A nanobody against a winged helix DNA-binding protein from Nevskiaceae

The starting design is a 120-residue nanobody that lays a largely hydrophobic CDR3 against the helices of a winged helix DNA-binding protein from Nevskiaceae, with CDR1 and CDR2 making contacts on either side. All structures and binding effects here are computed, not measured. Numbering runs sequentially along each chain and follows no antibody scheme.

Target sequence: MSPGHDKPAKRARSTVAPTGGALPAPISEAAKEFLDLFYPVHYKIGIGIEDALRGGRLSRHQVAILWLIRSAGEGGRTIPRKEIERSITRWFELRNSAISKTLRGMAREPLSLLEIREHPLSGREREVILTAKGAREIERMVDEGRRFIQTMVNHLSGTEATDGVHFLTRVSSVIDVVQPATKVSAGPPRRKAAKPR

Starting design: QVQLQESGGGLVQAGGSLRLSCAASGSRISLYTLGWYRQAPGKEREQVAGILFNGATVYADSVKGRFTISRDNDTVYLQMNSLKPEDTAVYYCAAKFYFFGFSGIALYYWGQGTQVTVSS

Computed backbone of the complex, before any changes:
């Protein structure tokens, strides 16, 4: 039996409470548990969602292009090629030639998910337009991603799900204070490939 | 393309109220998280309030109980009550979209801002 075997407050060298300039002991210990638990869970969920979105058919860059068109394109179907180049280059550090190759692969059989069209009023601006097949593929992607998450949530109690949402909501607002998206410092570049499971 | 236009700023005495509005346009704007940020002269831009795509609201501690964010389709509002001189800033509307399955990738759009000045 060690001294102070069931009393927690044996730490004597700080102020009366560690609150004088240090975090309370439960908060200090929470950072360690956060690293040990949250990060691996978040990583596995991220892989699972990406795998569901890709469906064994698409590369991660192709999925990102479809997401971009859906979220930022006109009618969720049409976007200037320059916008794809700007966004994908920033996110994945791909050169424009690699983006062009990716777009051509998406436009050709067997994928046939998009078309590239010259702008009628200017020969210098090209548009990327989803085909009907591309529009269906985007909806499949969204449905599979949602289904993956729903399957996990179905294993939770109502209280667990509510607590999880509250936690993520709080972290979401805190992270914006710590790393404002509009600040000059960009985060480190993302790695090109996520490994499969 | 997403565009955001703020309105409703102005000069108000301490203890007064203002209601900010942000008209968001874009065919898929319903997918975006909308929120309000502010920047006082010489200070960094800080989040004031946000509405997540699931409807949950978040507030900076400095405005809790005084400010209320709400959303009606493509318009987001910030009701500001019990205003203090410290609330003086340019207020910006923001739209954010995070790609599921891709950490570190997001779309961010900002309005031009609306000035709020609270006199003592």
């Amino acid at each position: 039996m060690s001294p102070g075997h069931d009393k927690p407050a044996k730490r004597a060298r700080s102020t009366v409470a560690p609150t004088g300039g240090a975090l309370p002991a439960p908060i200090s210990e929470a950072a360690k548990e956060f690293l040990d638990l949250f990060y691996p869970v978040h990583y596995k969920i991220g892989i699972g969602i990406e795998d569901a979105l890709r469906g064994g058919r698409l590369s991660r860059h192709q999925v990102a292009i479809l997401w971009l068109i859906r979220s930022a394109g006109e009618g969720g179907r049409t976007i200037p090629r320059k916008e794809i180049e700007r966004s994908i280059t920033r996110w994945f550090e791909l050169r424009n030639s690699a983006i062009s190759k990716t777009l051509r692969g998406m436009a050709r059989e067997p994928l046939s998910l998009l078309e590239i069209r010259e702008h009628p009023l200017s020969g210098r601006e090209r548009e990327v337009i989803l085909t009907a097949k591309g529009a269906r593929e985007i909806e499949r992607m969204v449905d599979e991603g949602r289904r993956f998450i729903q399957t996990m949530v179905n294993h939770l109690s109502g209280t667990e799900a509510t607590d999880g949402v509250h936690f993520l909501t709080r972290v979401s607002s805190v992270i914006d204070v710590v790393q404002p998206a509009t600040k000059v410092s960009a985060g480190p570049p993302r790695r090109k490939a996520a490994k499969p499971r | 393309q997403v565009q955001l236009q703020e309105s409703g700023g102005g000069l108000v005495q301490a203890g007064g109220s203002l209601r900010l509005s942000c008209a968001a346009s874009g065919s898929r704007i319903s997918l975006y998280t909308l929120g309000w940020y502010r920047q006082a002269p010489g200070k960094e831009r800080e989040q004031v309030a946000g509405i997540l795509f699931n409807g949950a609201t978040v507030y900076a501690d400095s405005v809790k109980g005084r400010f209320t964010i709400s959303r009606d389709n493509d318009t987001v509002y910030l009701q500001m009550n019990s205003l203090k001189p410290e609330d003086t800033a340019v207020y910006y509307c923001a739209a954010k979209f995070y790609f599921f399955g891709f950490s570190g990738i997001a779309l961010y759009y900002w309005g031009q801002g609306t000035q709020v000045t609270v006199s003592s």

The binder's F97, F99, F100, F102, I105 and L107 cover a target patch built around W67, L68, W91 and F92. CDR1 meets target R70, S71 and the following loop, while CDR2 rests on target T169 and S173. Binder K96 forms a salt bridge with target D176, and binder S103 hydrogen-bonds to target H42. Each candidate is compared with its parent, the best design up to that point.

Engineered into the starting design, F97V/Y98I/A106R is predicted to loosen binding sharply. In the parent, F97 lies against target W67 and S71, Y98 has no stable partner, and A106 grazes target R90 and W91. The candidate cannot be placed reliably. An arginine near target R90 could be repelled, but the three replacements cannot be separated.

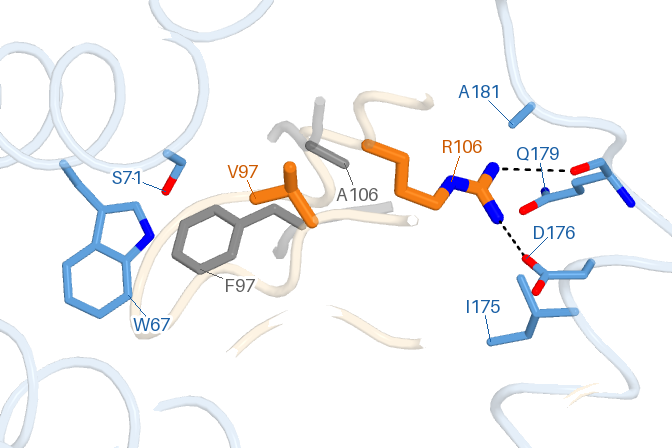
A106R and F97V, with old side chains in gray, new ones in orange and target residues, including W67, S71 and D176, in blue. Dashes in these pictures mark polar contacts in a single prediction; the discussion ignores those that don't recur across predictions.

Adding S27W/F100V/L107Y should make binding much weaker. S27 hydrogen-bonds to the target backbone at G73 and G76, F100 covers target I49 and W67, and L107 sits on target L68 and W91. No dependable pose emerges, perhaps because three contact sites change size at once.

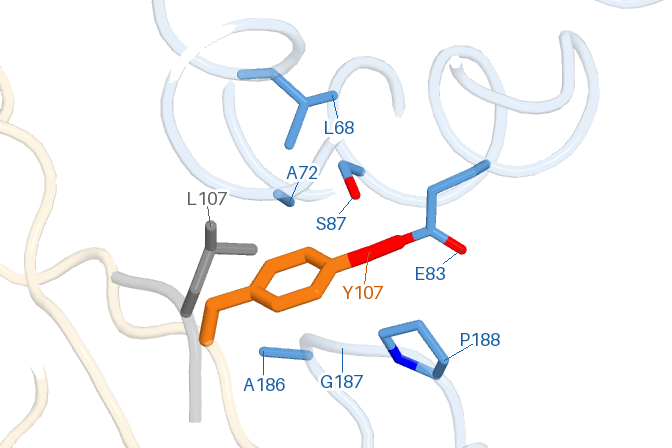
L107Y with target L68, A72, E83 and S87.

In silico, the F99Y variant's affinity falls far below the parent's. F99 nestles among target W67, L68 and W91, and one added hydroxyl leaves the binding mode uncertain. The likely reason is that this nonpolar site has neither room nor a hydrogen-bond partner for it.

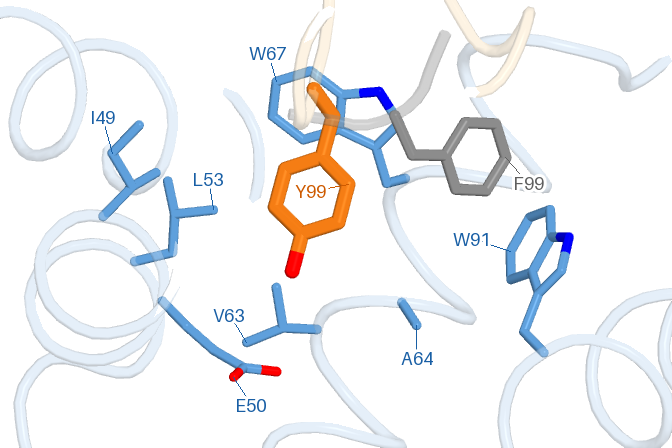
F99Y with target A64, W67, W91 and their neighbors.

Built into the parent, F100P/Y108W tightens predicted binding. The pose shifts, and proline gives up target I49 but stays on W67 and gains a backbone hydrogen bond to it. Binder F102 also reaches that tryptophan, while F97 leaves it and S27 loses its bond to target G76. Position 108 goes from no stable contact to brushing target V184. Proline may hold the loop in a useful shape, though its share is not isolated. Both replacements are carried forward.

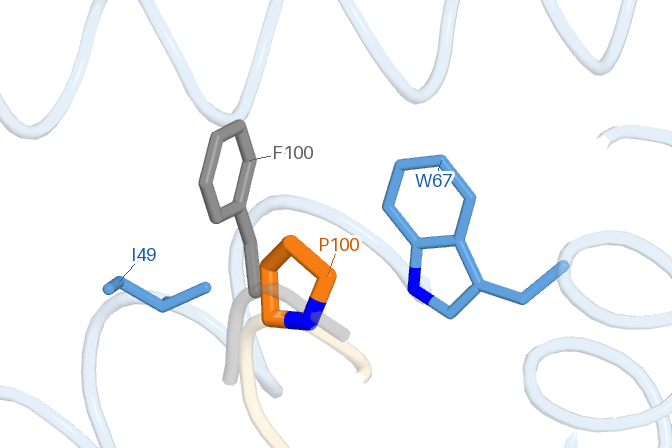
F100P with target I49 and W67.

Adding A56R/F99I/P100L should weaken binding greatly. A56 only skims target T169, but F99 and P100 both lie on target W67, and the candidate has no trustworthy pose. A β-branched residue at 99 and the loss of proline could each distort the loop.

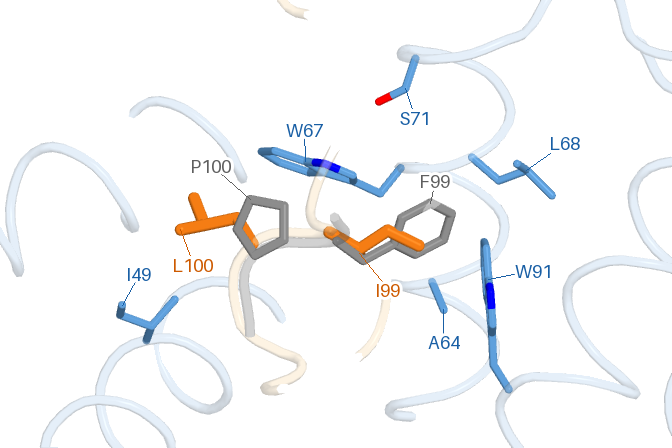
F99I and P100L with target I49, W67, L68 and W91.

The L31E variant's computed affinity improves over the parent's. Leucine rests on target R70 and S71, whereas glutamate forms a salt bridge with R70. Binder R28 is also close to that arginine, so the acid probably relieves a crowding of positive charge. Binder S27 regains target G76 and F97 returns to target W67, though Y32 packs less against target S71. This candidate becomes the parent.

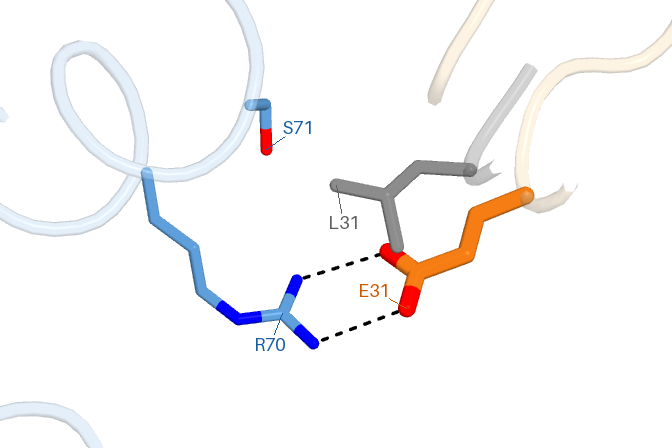
L31E with target R70 and S71.

Engineered into this parent, R28L/F102S loosens binding in the model. L28 stays on target R70 without the charge repulsion, but leaves S71. F102 spans target R60, V63, A64, W67 and F92, whereas serine meets only W91. The pose moves and P100 loses its hydrogen bond. Losing the ring plausibly outweighs any electrostatic relief.

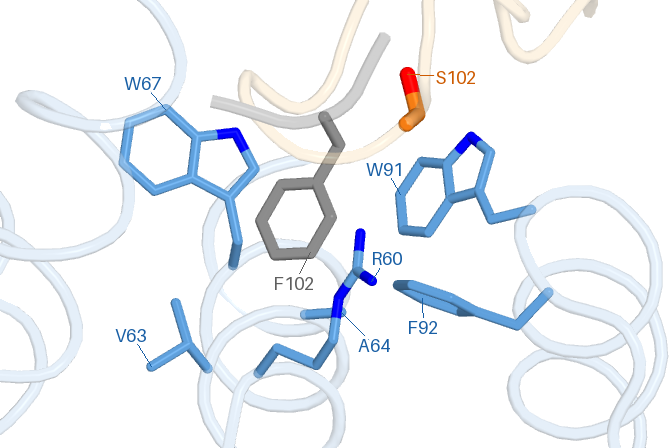
F102S with target R60, V63, A64, W67, W91 and F92.

Adding L52F/P100A should make binding weaker. The larger residue at 52 moves from target T169 to S172 and S173. Alanine keeps the backbone bond to target W67 but no longer packs against it, and F99 slips off target A64. That bond alone evidently does not secure the fit, although either replacement could be responsible.

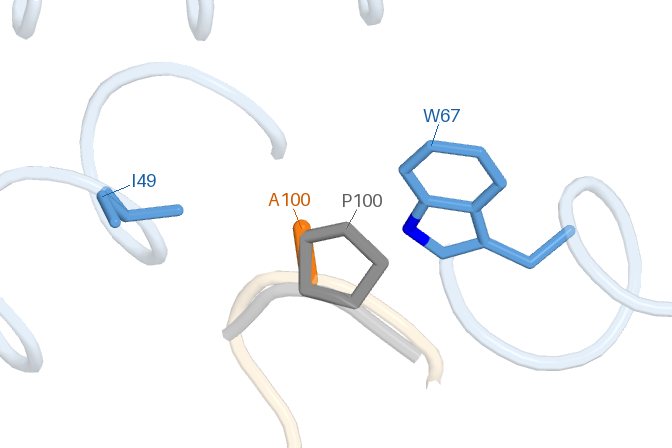
P100A with target I49 and W67.

In silico, the F102H variant's affinity declines relative to the parent's. Histidine keeps target V63, A64 and F92 and hydrogen-bonds to the backbone of R60, but gives up packing on R60 and W67. Binder S103 also loses target H42. A smaller, more polar ring seems a poor trade here.

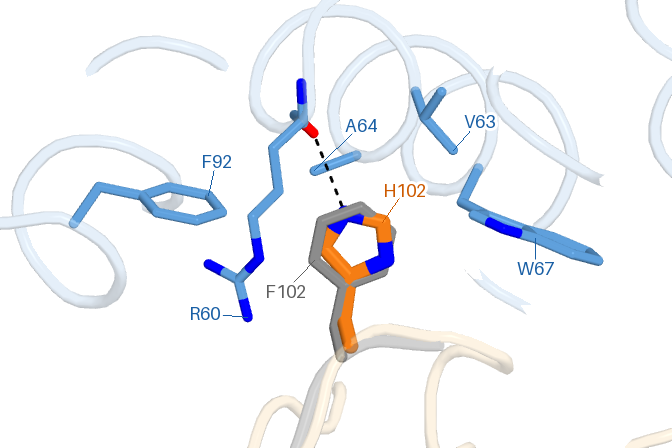
F102H with target R60, V63, A64, W67 and F92.

Placed in the parent, F102N is predicted to loosen binding. Asparagine abandons the phenylalanine's site for target G46 and hydrogen bonds with Y43 and E50. New contacts appear elsewhere, including binder Y109 with target E83, but P100 and S103 lose their hydrogen bonds. As with histidine, polar contacts appear unable to replace broad nonpolar burial.

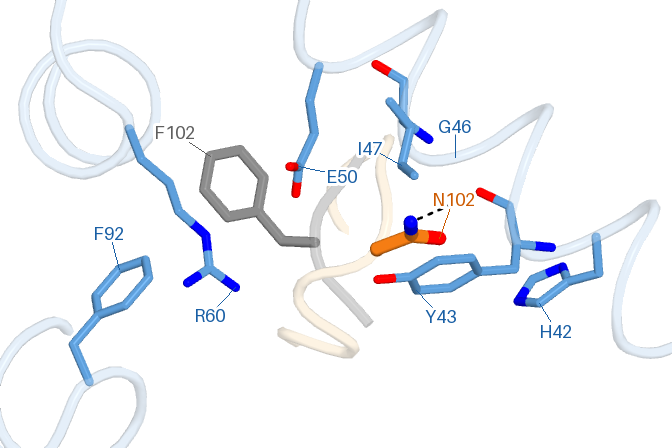
F102N with target Y43, G46, E50, R60 and F92.

Adding L52S/P100M/G101H should make binding far weaker. The replacements remove the leucine on target T169 and the proline on target W67, and add bulk where G101 passes target G46, I49, E50 and R60. No reliable complex results. The proline and glycine may permit a turn that other residues resist.

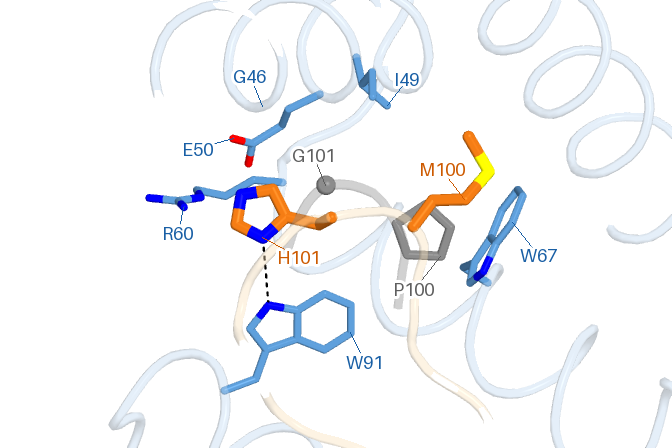
G101H and P100M with target G46, I49, E50, R60 and W67.

The L107M variant's modelled affinity drops below the parent's. Methionine touches the same target residues as leucine, L68 and W91, yet F99 loses target A64 and P100 loses its bond to target W67. The compact leucine may brace the loop better than a flexible chain does.

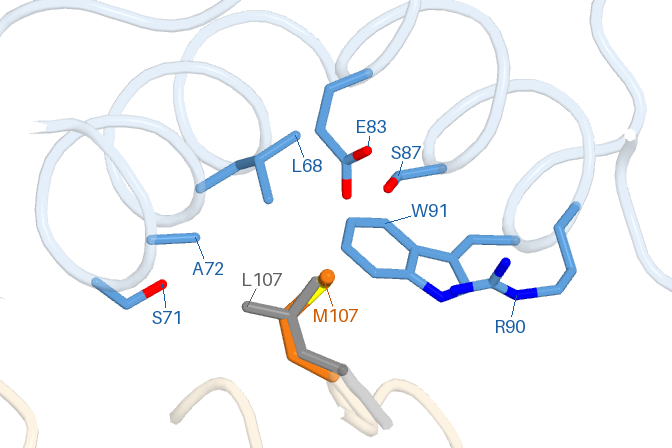
L107M with target L68, S87, W91 and their neighbors.

Introduced together, N54M/T57V/A106S loosens predicted binding. Methionine forfeits the hydrogen bond that N54 makes to target T169 in the parent, while positions 57 and 106 remain marginal contacts. The pose shifts, breaking the salt bridge from K96 to target D176 and loosening the hold of F99 and P100. N54 may help anchor CDR2, but it is not tested alone.

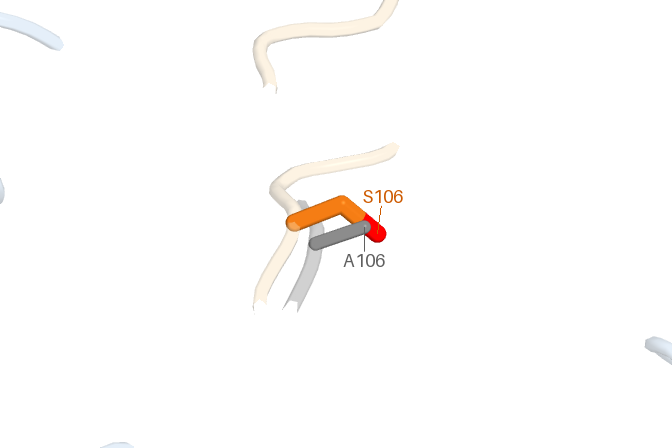
A106S, with no target residue near enough to be drawn.

Adding F97R/P100I/L107D should weaken binding severely. All three parent residues cover the target patch around W67 and L68, and the candidate finds no convincing pose. Two charges on a hydrophobic surface would be costly to strip of water, and the proline is gone as well.

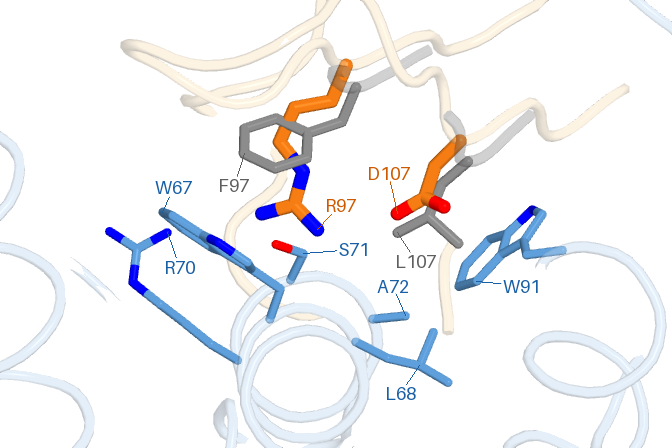
L107D and F97R laid onto the parent's pose, with target W67, L68, R70 and W91.

In silico, the F97T variant's affinity is on par with the parent's. Threonine drops the contacts with target W67 and S71, and P100 loses its hydrogen bond. However, F99 moves from target L68 and W91 to L53 and V63, and F102 picks up target E50. This repacking may compensate, so the ring at 97 looks dispensable. The parent is retained.

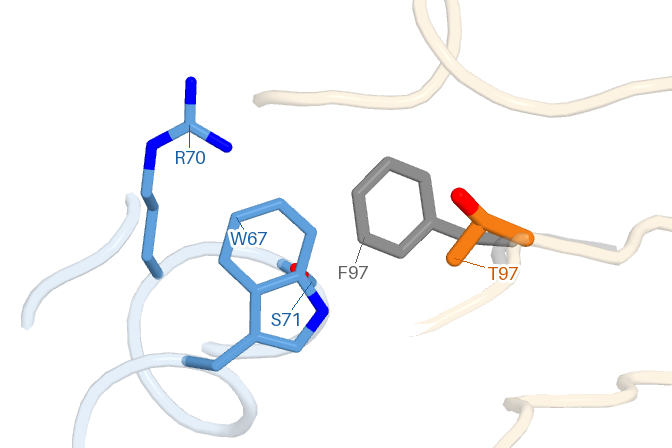
F97T with target W67, R70 and S71.

Engineered into the parent, Y32F/V58I/F97L is expected to leave binding about the same. F32 lacks the tyrosine's hydrogen bond to the backbone of target S71, I58 stays on target S173, and L97 keeps target W67 but not S71. CDR3 repacks as it does with F97T, again suggesting some freedom at 97. Nothing is carried forward.

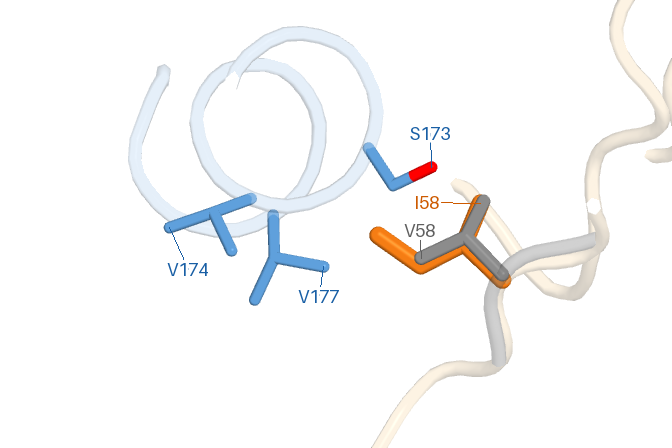
V58I with target S173, V174 and V177.

Adding Y109F should make little difference to binding. Tyrosine only brushes target A72 and E83, and phenylalanine settles on A72. The hydroxyl seems to contribute little in this parent, which stays in place.

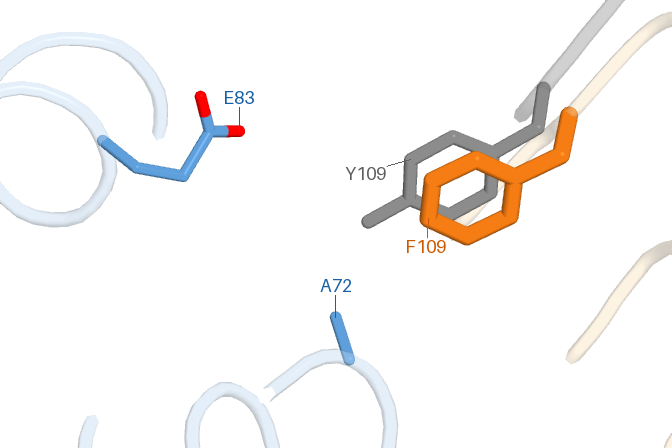
Y109F with target A72 and E83.

The T33N/F99L/I105L variant's computed affinity improves over the parent's. Position 33 has no stable target contact before or after. L99 keeps target A64, W67 and W91 while releasing L68, and L105 holds target W91 and F92 as isoleucine does. Binder A106 gains a backbone hydrogen bond to target W91, and Y32 and Y109 settle on target S71 and A72. The leucines may let the loop seat more snugly, but no single replacement can be credited. All three are kept.

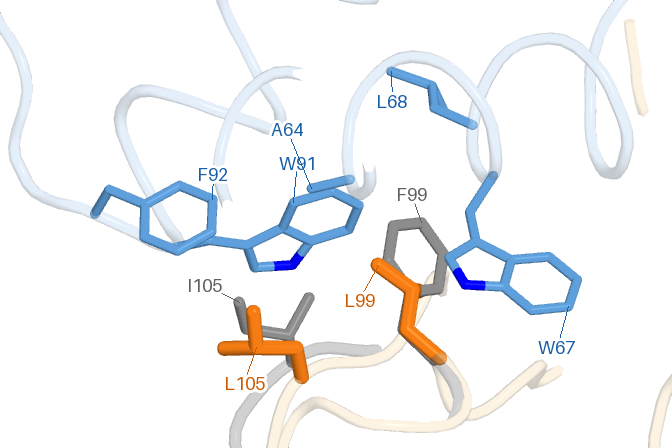
F99L and I105L with target A64, W67, L68, W91 and F92.

This last candidate, carrying L31E/T33N/F99L/F100P/I105L/Y108W, is the best overall. It is predicted to bind far better than the start, with a confidently modelled interface.

Final design: QVQLQESGGGLVQAGGSLRLSCAASGSRISEYNLGWYRQAPGKEREQVAGILFNGATVYADSVKGRFTISRDNDTVYLQMNSLKPEDTAVYYCAAKFYLPGFSGLALWYWGQGTQVTVSS

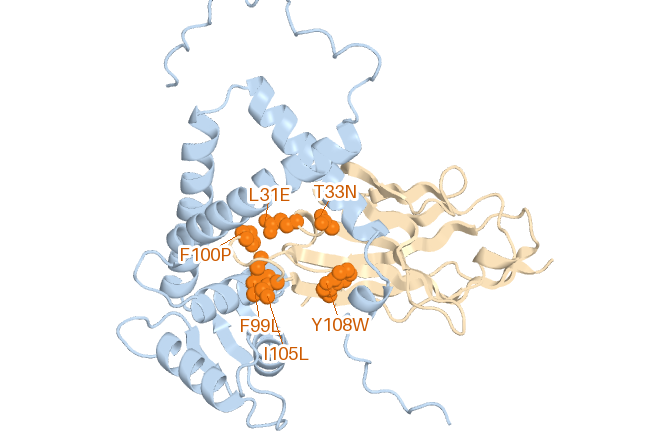
The whole final complex, with the target pale blue, the binder pale orange and side chains that differ from the start as orange spheres.

The predictions favor a nonpolar CDR3 fitted closely to target A64, W67, L68, W91 and F92. On the binder, that means phenylalanine at 102, leucine over methionine at 107, and leucine or phenylalanine at 99. Proline at 100 and leucine at 105 belong to the best combination, though neither is tested alone. At the rim, the predictions favor an acid at 31 facing target R70. The best design also keeps binder K96 paired with target D176, N54 with target T169, and S103 with target H42. Positions 97 and 109 tolerate some change. The things to avoid are a hydroxyl on the ring at 99 and polar residues at 102 and, on the weaker evidence of combined replacements, charges on the hydrophobic patch or aliphatic substitutes for the proline at 100.